# Interface mutations in a minibinder against Francisella molybdenum cofactor guanylyltransferase

The binder covers a surface of Francisella molybdenum cofactor guanylyltransferase formed by loops and short helices near the C-terminus, together with neighbouring segments from earlier in the chain. This surface mixes hydrophobic side chains with exposed backbone groups, and the 91-residue binder meets it mainly with β-strands.

Target sequence: MSISTKKYAGIILAGGLSSRMGKDKSYLNINGKTFLQKSYETLHSVLGDHVYISGHYQGYKCLSDKYPKSGPASAILGISDYLLEDGYKKVVIIPVDMPYIEKSTILKGFERLAKFEAKAVIFDSYFLPCWLDIRNLNKAATTIQSPQNISIKKLLFDNMDCISIQSENIYAKNFININTPNDFNMLNGDKSK

Starting binder sequence: MSERAVEIIKEVLKEDEKGGYAKYKIEKIKLVDEEGKEYEGLAKIWVKKEKYDEVVKALRSLKEVKEVFETKVEYEDWVLVLAFFKLKEEQ

Here is the predicted structure of the unmutated complex.
């Protein structure tokens, strides 16, 4: 598959549900680049300009989430119409808090989606990143009664018949997620101050 | 035996955590690095810049810690380091 085909899109999920309790992970920084910028550059290297942010971020192409302040599945469902209408066939969804996802992992997920003629593919038990067939995602979206209340696991396995692939030749750092120090403090409920 | 590494990491970080210079979370993982080494534990450690070098040096001195990854991820005056370890010693 050649780079930058109209058939494939990439979506970065940024500004998640817990942003009120902690700072936006999109602005965490590695060597002068934000997580958002790093994630965008990785997807851009595979997909060219066919990369969008779920949410509102200055300087990026964004898709409005129909179900704001809901989980990742709701965000995916909320943008599915836009992707179908624009003629995309396949999409990769990556979370902004996994800044070490590599170009080769993005390519392998698309390859597996095509090879198995699958509706959805993930690696191991990591529900994100996920690769989805957009026509089937759109079909699933029309049958889900409460799109603002569905888990990513339920969307992938109950609605999209997701195939889980072993990550034998993918370096594990691809799947390490990073949270802010404030998330640790809020989770621990530190009261020793 | 399987929790010895966790206890030692916690002890190394104990005073800095009390002092507000470190925050950490320890997770059970299945990881294989690019050299094929396997790890079952990951400590995600945020350290204040003023204590960072001391903490990294202490972590690297622990035989229970098999790899220390200096991520270069920063948040205000916090810097993130990852420590990889095995929950079980083979042998």
């Amino acid at each position: 598959m050649s780079i930058s085909t109209k058939k494939y899109a990439g979506i970065i999920l940024a500004g998640g549900l817990s942003s009120r309790m902690g700072k936006d992970k999109s602005y965490l920084n590695i060597n002068g680049k934000t997580f958002l910028q790093k994630s965008y550059e990785t997807l851009h290297s595979v997909l060219g300009d066919h990369v969008y942010i779920s949410g509102h971020y200055q300087g990026y192409k964004c898709l409005s989430d129909k179900y704001p302040k809901s989980g990742p599945a709701s965000a995916i469902l909320g943008i599915s119409d836009y992707l179908l209408e624009d003629g995309y066939k396949k999409v990769v969804i990556i979370p902004v808090d996994m800044p070490y996802i590599e170009k080769s992992t993005i390519l392998k997920g698309f390859e597996r989606l095509a090879k198995f003629e699958a509706k959805a593919v993930i690696f191991d038990s990591y529900f994100l990143p996920c690769w989805l067939d957009i026509r089937n995602l759109n079909k699933a979206a029309t049958t889900i009664q409460s799109p603002q209340n569905i888990s990513i696991k339920k969307l992938l396995f109950d609605n999209m018949d997701c195939i889980s692939i072993q990550s034998e030749n993918i370096y594990a750092k691809n799947f390490i997620n990073i949270n802010t120090p404030n998330d640790f403090n809020m989770l621990n409920g530190d009261k020793s101050k | 035996m399987s929790e010895r590494a966790v206890e030692i990491i916690k002890e190394v970080l104990k005073e800095d955590e009390k002092g507000g210079y470190a925050k950490y979370k320890i997770e059970k993982i299945k990881l294989v690095d690019e050299e094929g080494k396997e790890y079952e534990g990951l400590a995600k450690i945020w350290v204040k810049k003023e204590k960072y070098d001391e903490v990294v040096k202490a972590l690297r001195s622990l035989k229970e810690v098999k790899e220390v990854f200096e991520t270069k991820v920063e948040y205000e005056d916090w810097v993130l380091v990852l420590a990889f370890f095995k929950l079980k010693e083979e042998q």

All structures and mutation effects described here come from computational prediction, not measurement. Each mutant is made from, and compared with, the baseline, meaning the best design up to that point.

## The central sheet

The first mutant combines W46K and W78M. Binder Trp46 lies against target Thr180, Pro181 and Phe184 and hydrogen-bonds to the Asn179 backbone, while binder Trp78 also rests on Pro181. The modelled interaction gets much weaker, and both tryptophans stay. No reliable binding orientation emerges, possibly because flexible chains replace broad rings poorly, although the two mutations cannot be separated here.

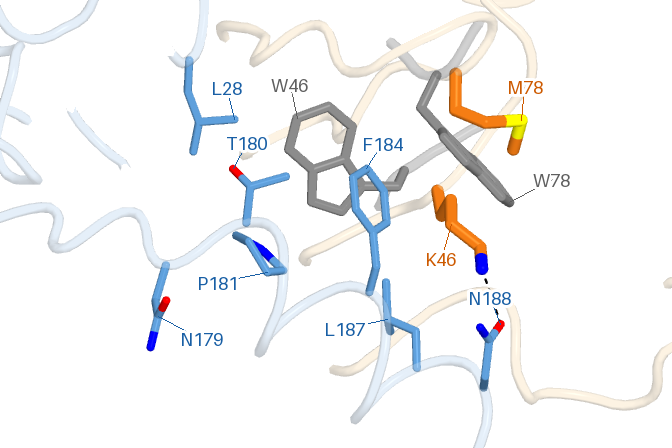
W46K and W78M near target Asn179, Thr180, Pro181 and Phe184, with old side chains gray, new ones orange and target residues blue. Only one of the repeated predictions is pictured each time, with dashes for its possible hydrogen bonds; some don't hold up in repeat predictions, and the text doesn't count them.

E34V and L80K alter binder Glu34, which touches target Tyr171, and binder Leu80, which touches target Ile178. This pair greatly weakens the modelled interaction and is dropped. The binder cannot be placed with confidence. Burying a charge against Ile178 is a plausible cause, but E34V may contribute.

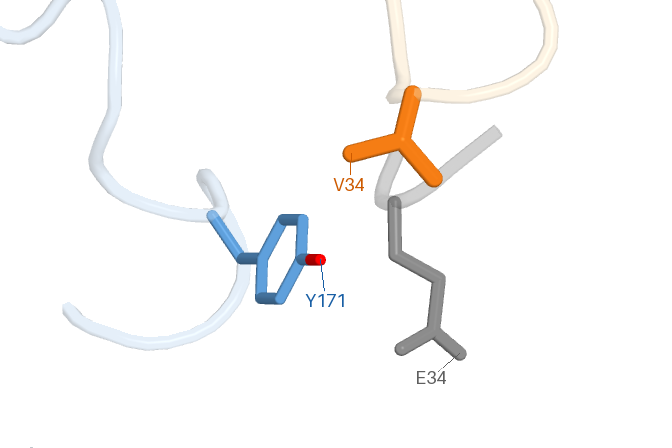
E34V near target Tyr171, with the mutant superimposed on the baseline pose.

## The first and second strands

L31V and V32E change neighbours on the second strand, where binder Leu31 touches target Ala172 and binder Val32 has no stable partner. The modelled interaction is essentially unchanged, so the baseline stands. Neither new residue makes a lasting contact, suggesting that the leucine contact contributes little here.

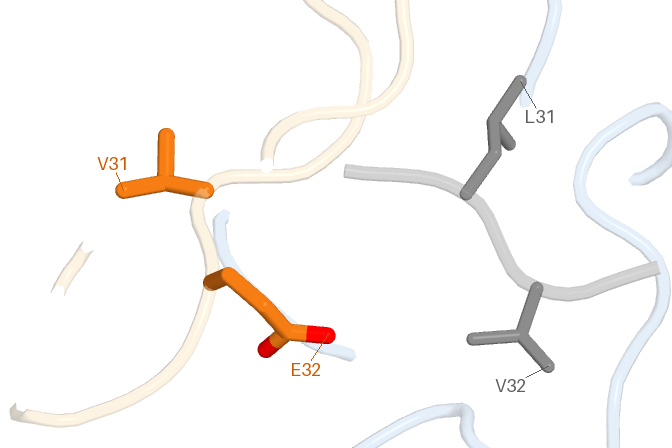
L31V and V32E, with the baseline binder superimposed on the mutant pose.

K25E reverses the charge of binder Lys25, which lies against target Phe184. The modelled interaction stays about as strong, and the mutation is not kept. Glu25 still meets Phe184, probably through the aliphatic stem common to both residues. Elsewhere, binder Glu34 gains a salt bridge to target Lys173, while binder Thr71 loses a backbone hydrogen bond to target Tyr100.

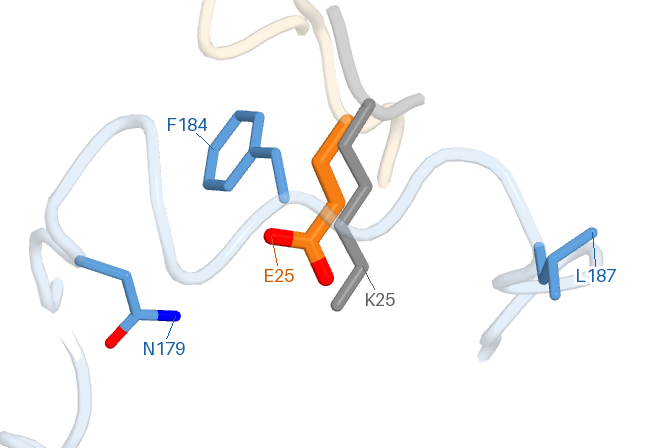
K25E beside target Asn179, Phe184 and Leu187.

The next mutant carries K23N and D33W. Binder Lys23 touches target Pro181, whereas binder Asp33 has no consistent contact. The modelled interaction gets stronger, and both mutations enter the baseline. Asn23 hydrogen-bonds to the Pro181 backbone and contacts target Phe184. Trp33 covers target Ala172, Lys173 and Ile176, and the backbones of binder Val32 and Trp33 pair with those of Ala172 and Lys173, respectively. Binder Phe84 leaves Ile176. The indole may hold the strand in place for pairing, but either mutation could account for the gain.

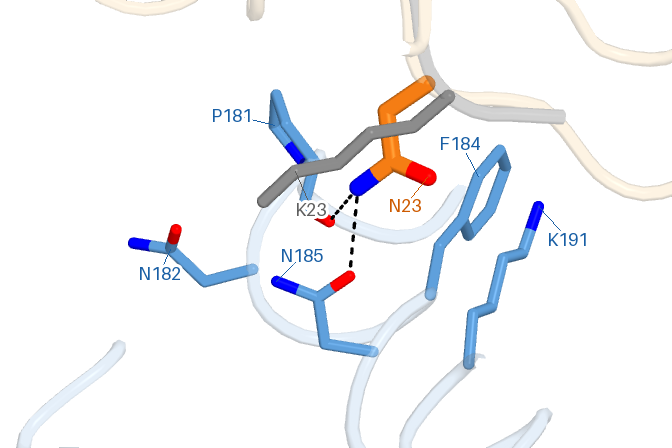
K23N beside target Pro181, Phe184 and Asn185.

## The loops and their flanking strands

E35K changes binder Glu35, a loop residue against target Tyr171. There is no appreciable change in the modelled interaction, and glutamate is retained. Lysine makes the same contact, so the sign of the charge seems unimportant here.

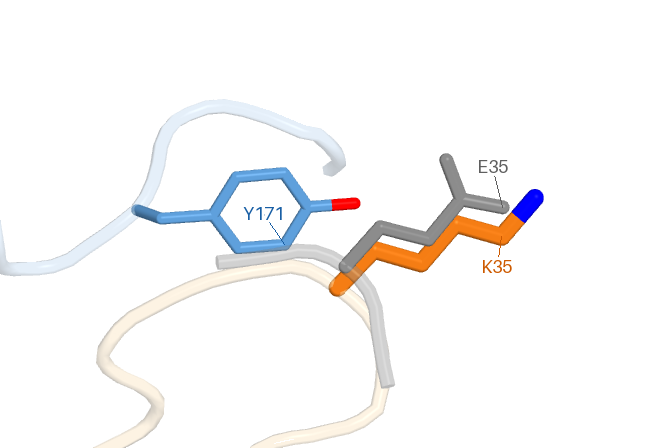
E35K beside target Tyr171.

T71V swaps a hydroxyl for a methyl group on binder Thr71, a loop residue that now only grazes target Ile30 and Tyr100. The modelled interaction becomes much weaker, and threonine stays. Val71 packs against Ile30, so local contacts do not explain the result. The effect may be indirect, as binder Trp33 loses its backbone bond to target Lys173 and binder Lys44 leaves target Ile176.

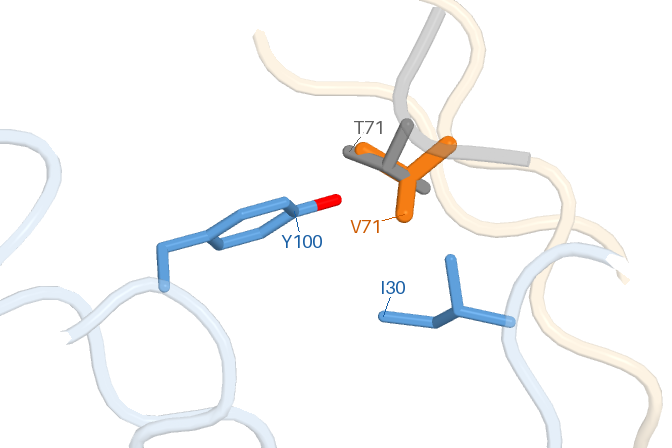
T71V beside target Ile30 and Tyr100.

L31T and W33Y replace binder Leu31, on target Ala172, and binder Trp33, which spans target Ala172, Lys173 and Ile176. A much weaker modelled interaction results, and neither is kept. The binder shifts, neither new residue holds a target contact, and binder Val32 no longer pairs with Ala172. Losing the Leu31 contact is tolerated in the L31V mutant, which points toward the missing indole without isolating it.

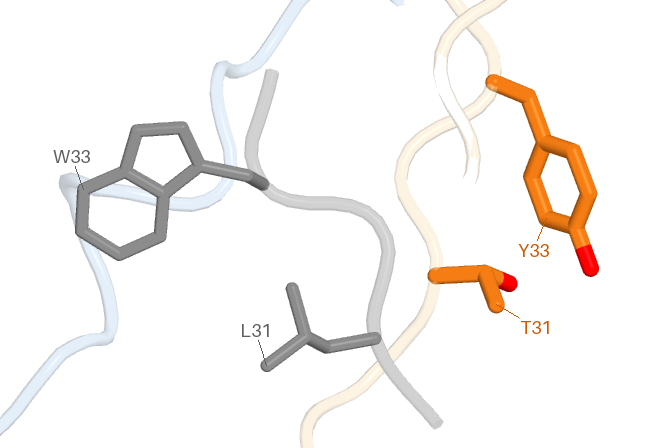
W33Y and L31T, with the baseline binder superimposed on the mutant pose.

E34G, F69M and Y75G are introduced together. Binder Glu34 and Phe69 both touch target Lys173, and binder Tyr75 lies on target Leu28, Thr180 and Pro181. The modelled interaction weakens sharply, leaving the baseline as it is. Gly34 has no stable contact, Met69 touches target Tyr100, and Gly75 only brushes Leu28. Binder Trp33 also loses its backbone bond. The glycines probably remove packing and loosen their strands, though no single mutation can be blamed.

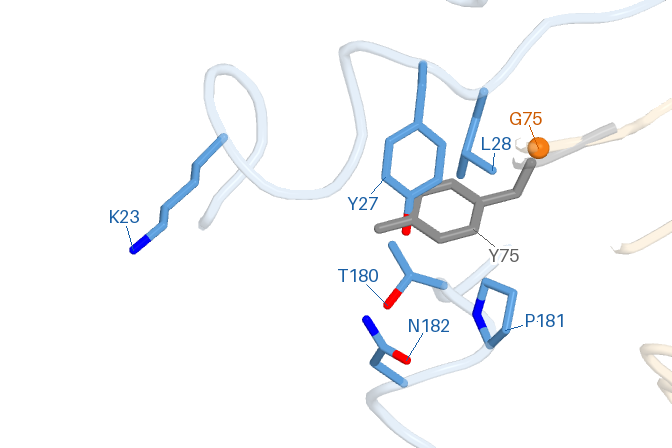
Y75G near target Leu28, Thr180 and Pro181.

## The binder helix

E17W replaces binder Glu17, which forms a salt bridge from the first helix to target Lys191. The modelled interaction gets weaker, and the mutation is discarded. Trp17 finds no lasting partner, and the backbone bond between binder Trp33 and target Lys173 disappears. Added bulk apparently does not compensate for the lost charge pair at this peripheral site.

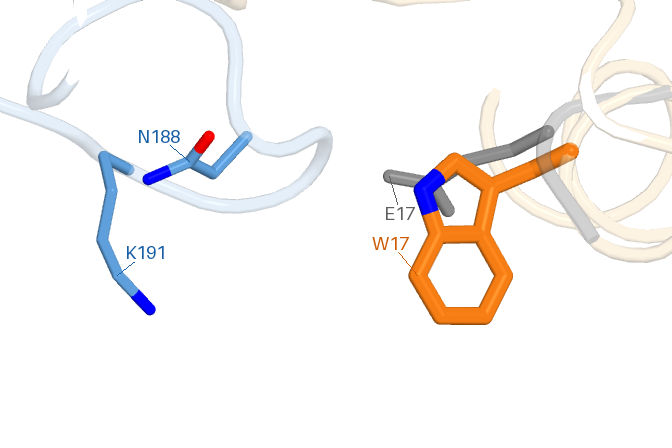
E17W near target Asn188 and Lys191.

## The fifth strand

E74T alters binder Glu74, whose backbone pairs with that of target Asn29. The modelled interaction strengthens, and Thr74 is carried forward. The contacts are unchanged and do not explain the gain. One possibility is that β-branched threonine favors the extended conformation needed for pairing.

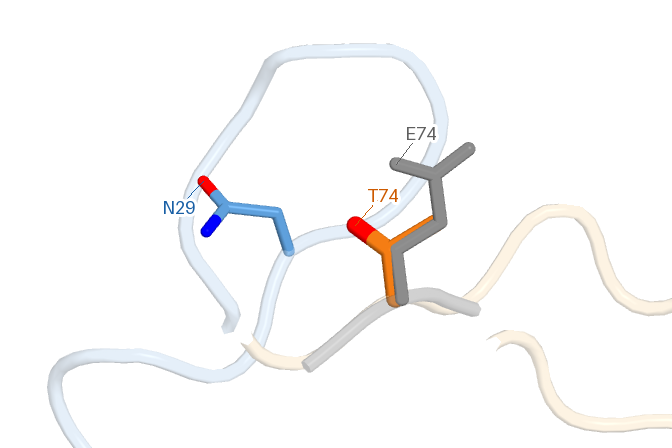
E74T beside target Asn29.

A22V, K72D and V73I follow as one mutant. Binder Ala22 has no stable target contact, binder Lys72 touches target Asn31, and binder Val73 sits among target Ile30, Phe35 and Ile178. The modelled interaction gets stronger, and all three join the baseline. Val22 remains unengaged, Asp72 adds backbone pairing with Asn31, and Ile73 keeps the valine's partners while also reaching target Tyr100. Fuller packing and extended pairing are both plausible causes, and their shares are unresolved.

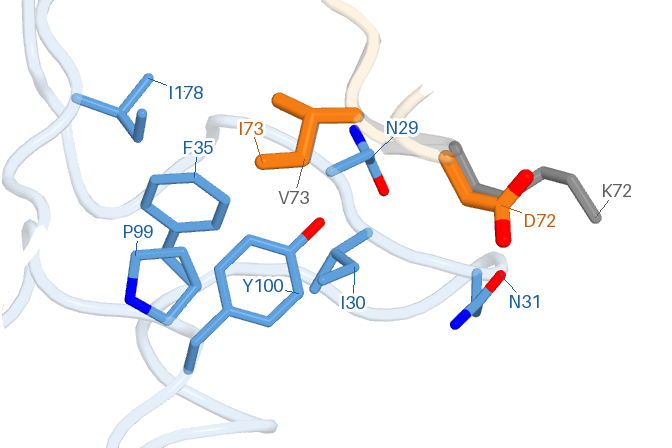
V73I and K72D near target Ile30, Asn31, Phe35, Tyr100 and Ile178.

## Across the face of the sheet

W78M, now on its own, replaces binder Trp78 against target Pro181. The modelled interaction is much weaker, and tryptophan remains. Met78 still touches Pro181, but binder Trp33 loses its contact with target Ala172 and its backbone bond to target Lys173. Aromatic rings stack well on proline, and this one may help to orient the whole sheet.

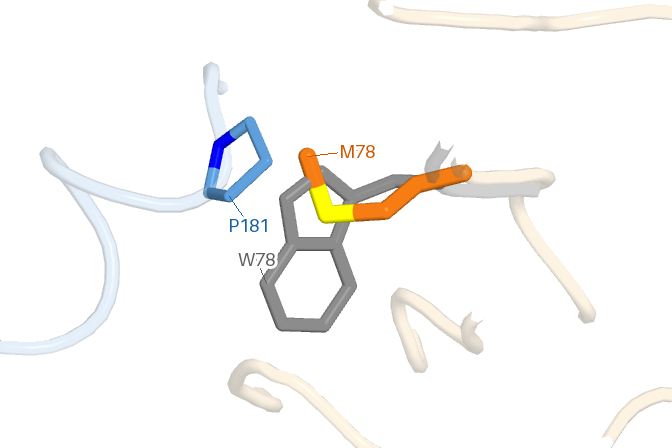
W78M beside target Pro181.

N23K and W33D restore two starting residues. Binder Asn23 hydrogen-bonds to target Pro181 and Asn185 and touches Phe184, while binder Trp33 covers target Ala172, Lys173 and Ile176. The reversion makes the modelled interaction much weaker and is not adopted. Binder Lys23 merely rests on Pro181, binder Asp33 disengages, and the second strand loses its pairing with the target. This supports the value of the pair without separating its members.

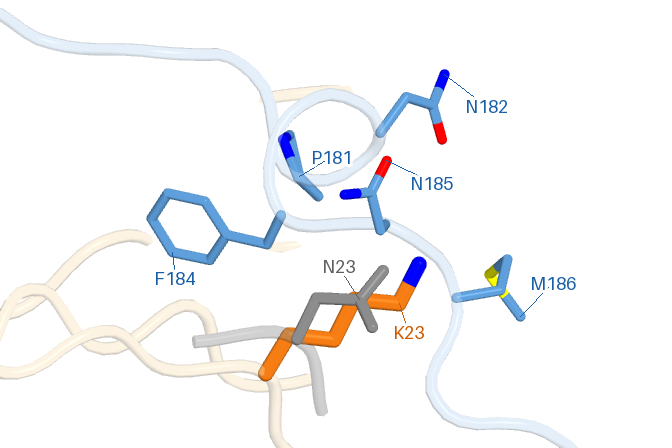
N23K near target Pro181, Phe184 and Asn185.

Y24R, L31Y and I73F affect separate strands. The backbone of binder Tyr24 bonds to target Asn188, binder Leu31 touches target Ala172, and binder Ile73 sits among target Ile30, Phe35, Tyr100 and Ile178. The modelled interaction weakens greatly, and the baseline is retained. The predicted placement is too uncertain to assign contacts. Phenylalanine may overfill the hydrophobic patch, but either other mutation could be responsible.

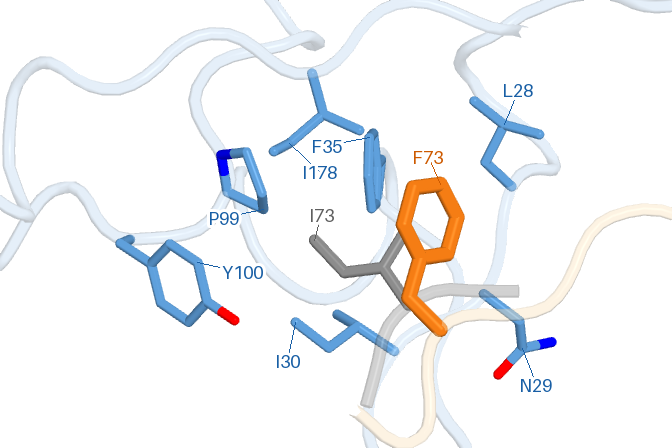
I73F near target Ile30, Phe35, Tyr100 and Ile178.

W46S shortens binder Trp46, which contacts target Leu28, Thr180, Pro181 and Phe184 and bonds to the Asn179 backbone. The modelled interaction gets much weaker, and the mutation is rejected. Ser46 only skims Asn179, Pro181 and Phe184, and binder Asn23, Trp33 and Asp72 lose hydrogen bonds to the target backbone. Such scattered losses suggest that this indole seats the entire interface.

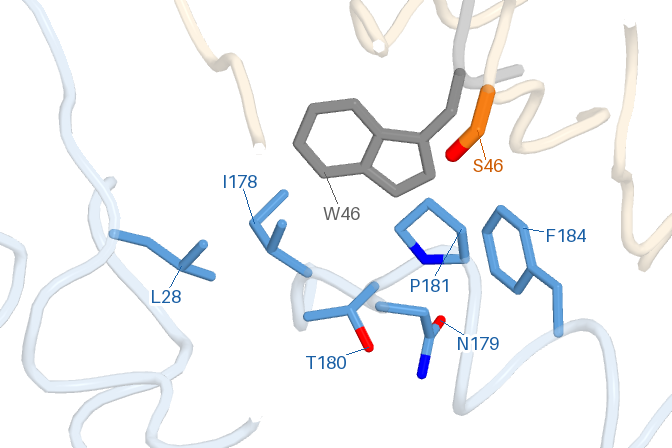
W46S near target Leu28, Asn179, Pro181 and Phe184.

## The whole interface

The best design carries A22V, K23N, D33W, K72D, V73I and E74T. Its modelled interaction is much stronger than that of the starting binder, and its interface is predicted with confidence.

Final binder sequence: MSERAVEIIKEVLKEDEKGGYVNYKIEKIKLVWEEGKEYEGLAKIWVKKEKYDEVVKALRSLKEVKEVFETDITYEDWVLVLAFFKLKEEQ

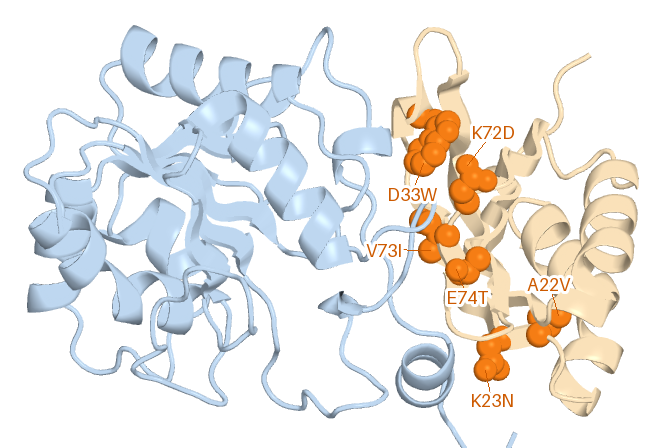
The final complex, with the target pale blue, the binder pale orange and side chains that differ from the start shown as orange spheres.

The predictions favor a sheet with tryptophans at binder positions 46 and 78, gathered around target Pro181. They also favor a small hydrogen-bonding residue, asparagine, at binder position 23 together with tryptophan at 33, which covers target Ala172, Lys173 and Ile176. Binder Asp72, Ile73 and Thr74 suit the other edge, combining backbone pairing to target Asn29 and Asn31 with branched aliphatic packing near target Phe35.

Binder positions 25 and 35 accept either charge. Threonine is preferred to valine at 71, and glutamate to tryptophan at 17, although neither position is a steady contact in the final model. The predictions disfavor replacing the interface tryptophans with smaller side chains, and weaker modelled interactions repeatedly coincide with lost backbone pairing to target Lys173. On the less certain evidence of combined mutations, they also argue against glycine at binder positions 34 and 75, lysine at 80 and a bulky aromatic ring at 73.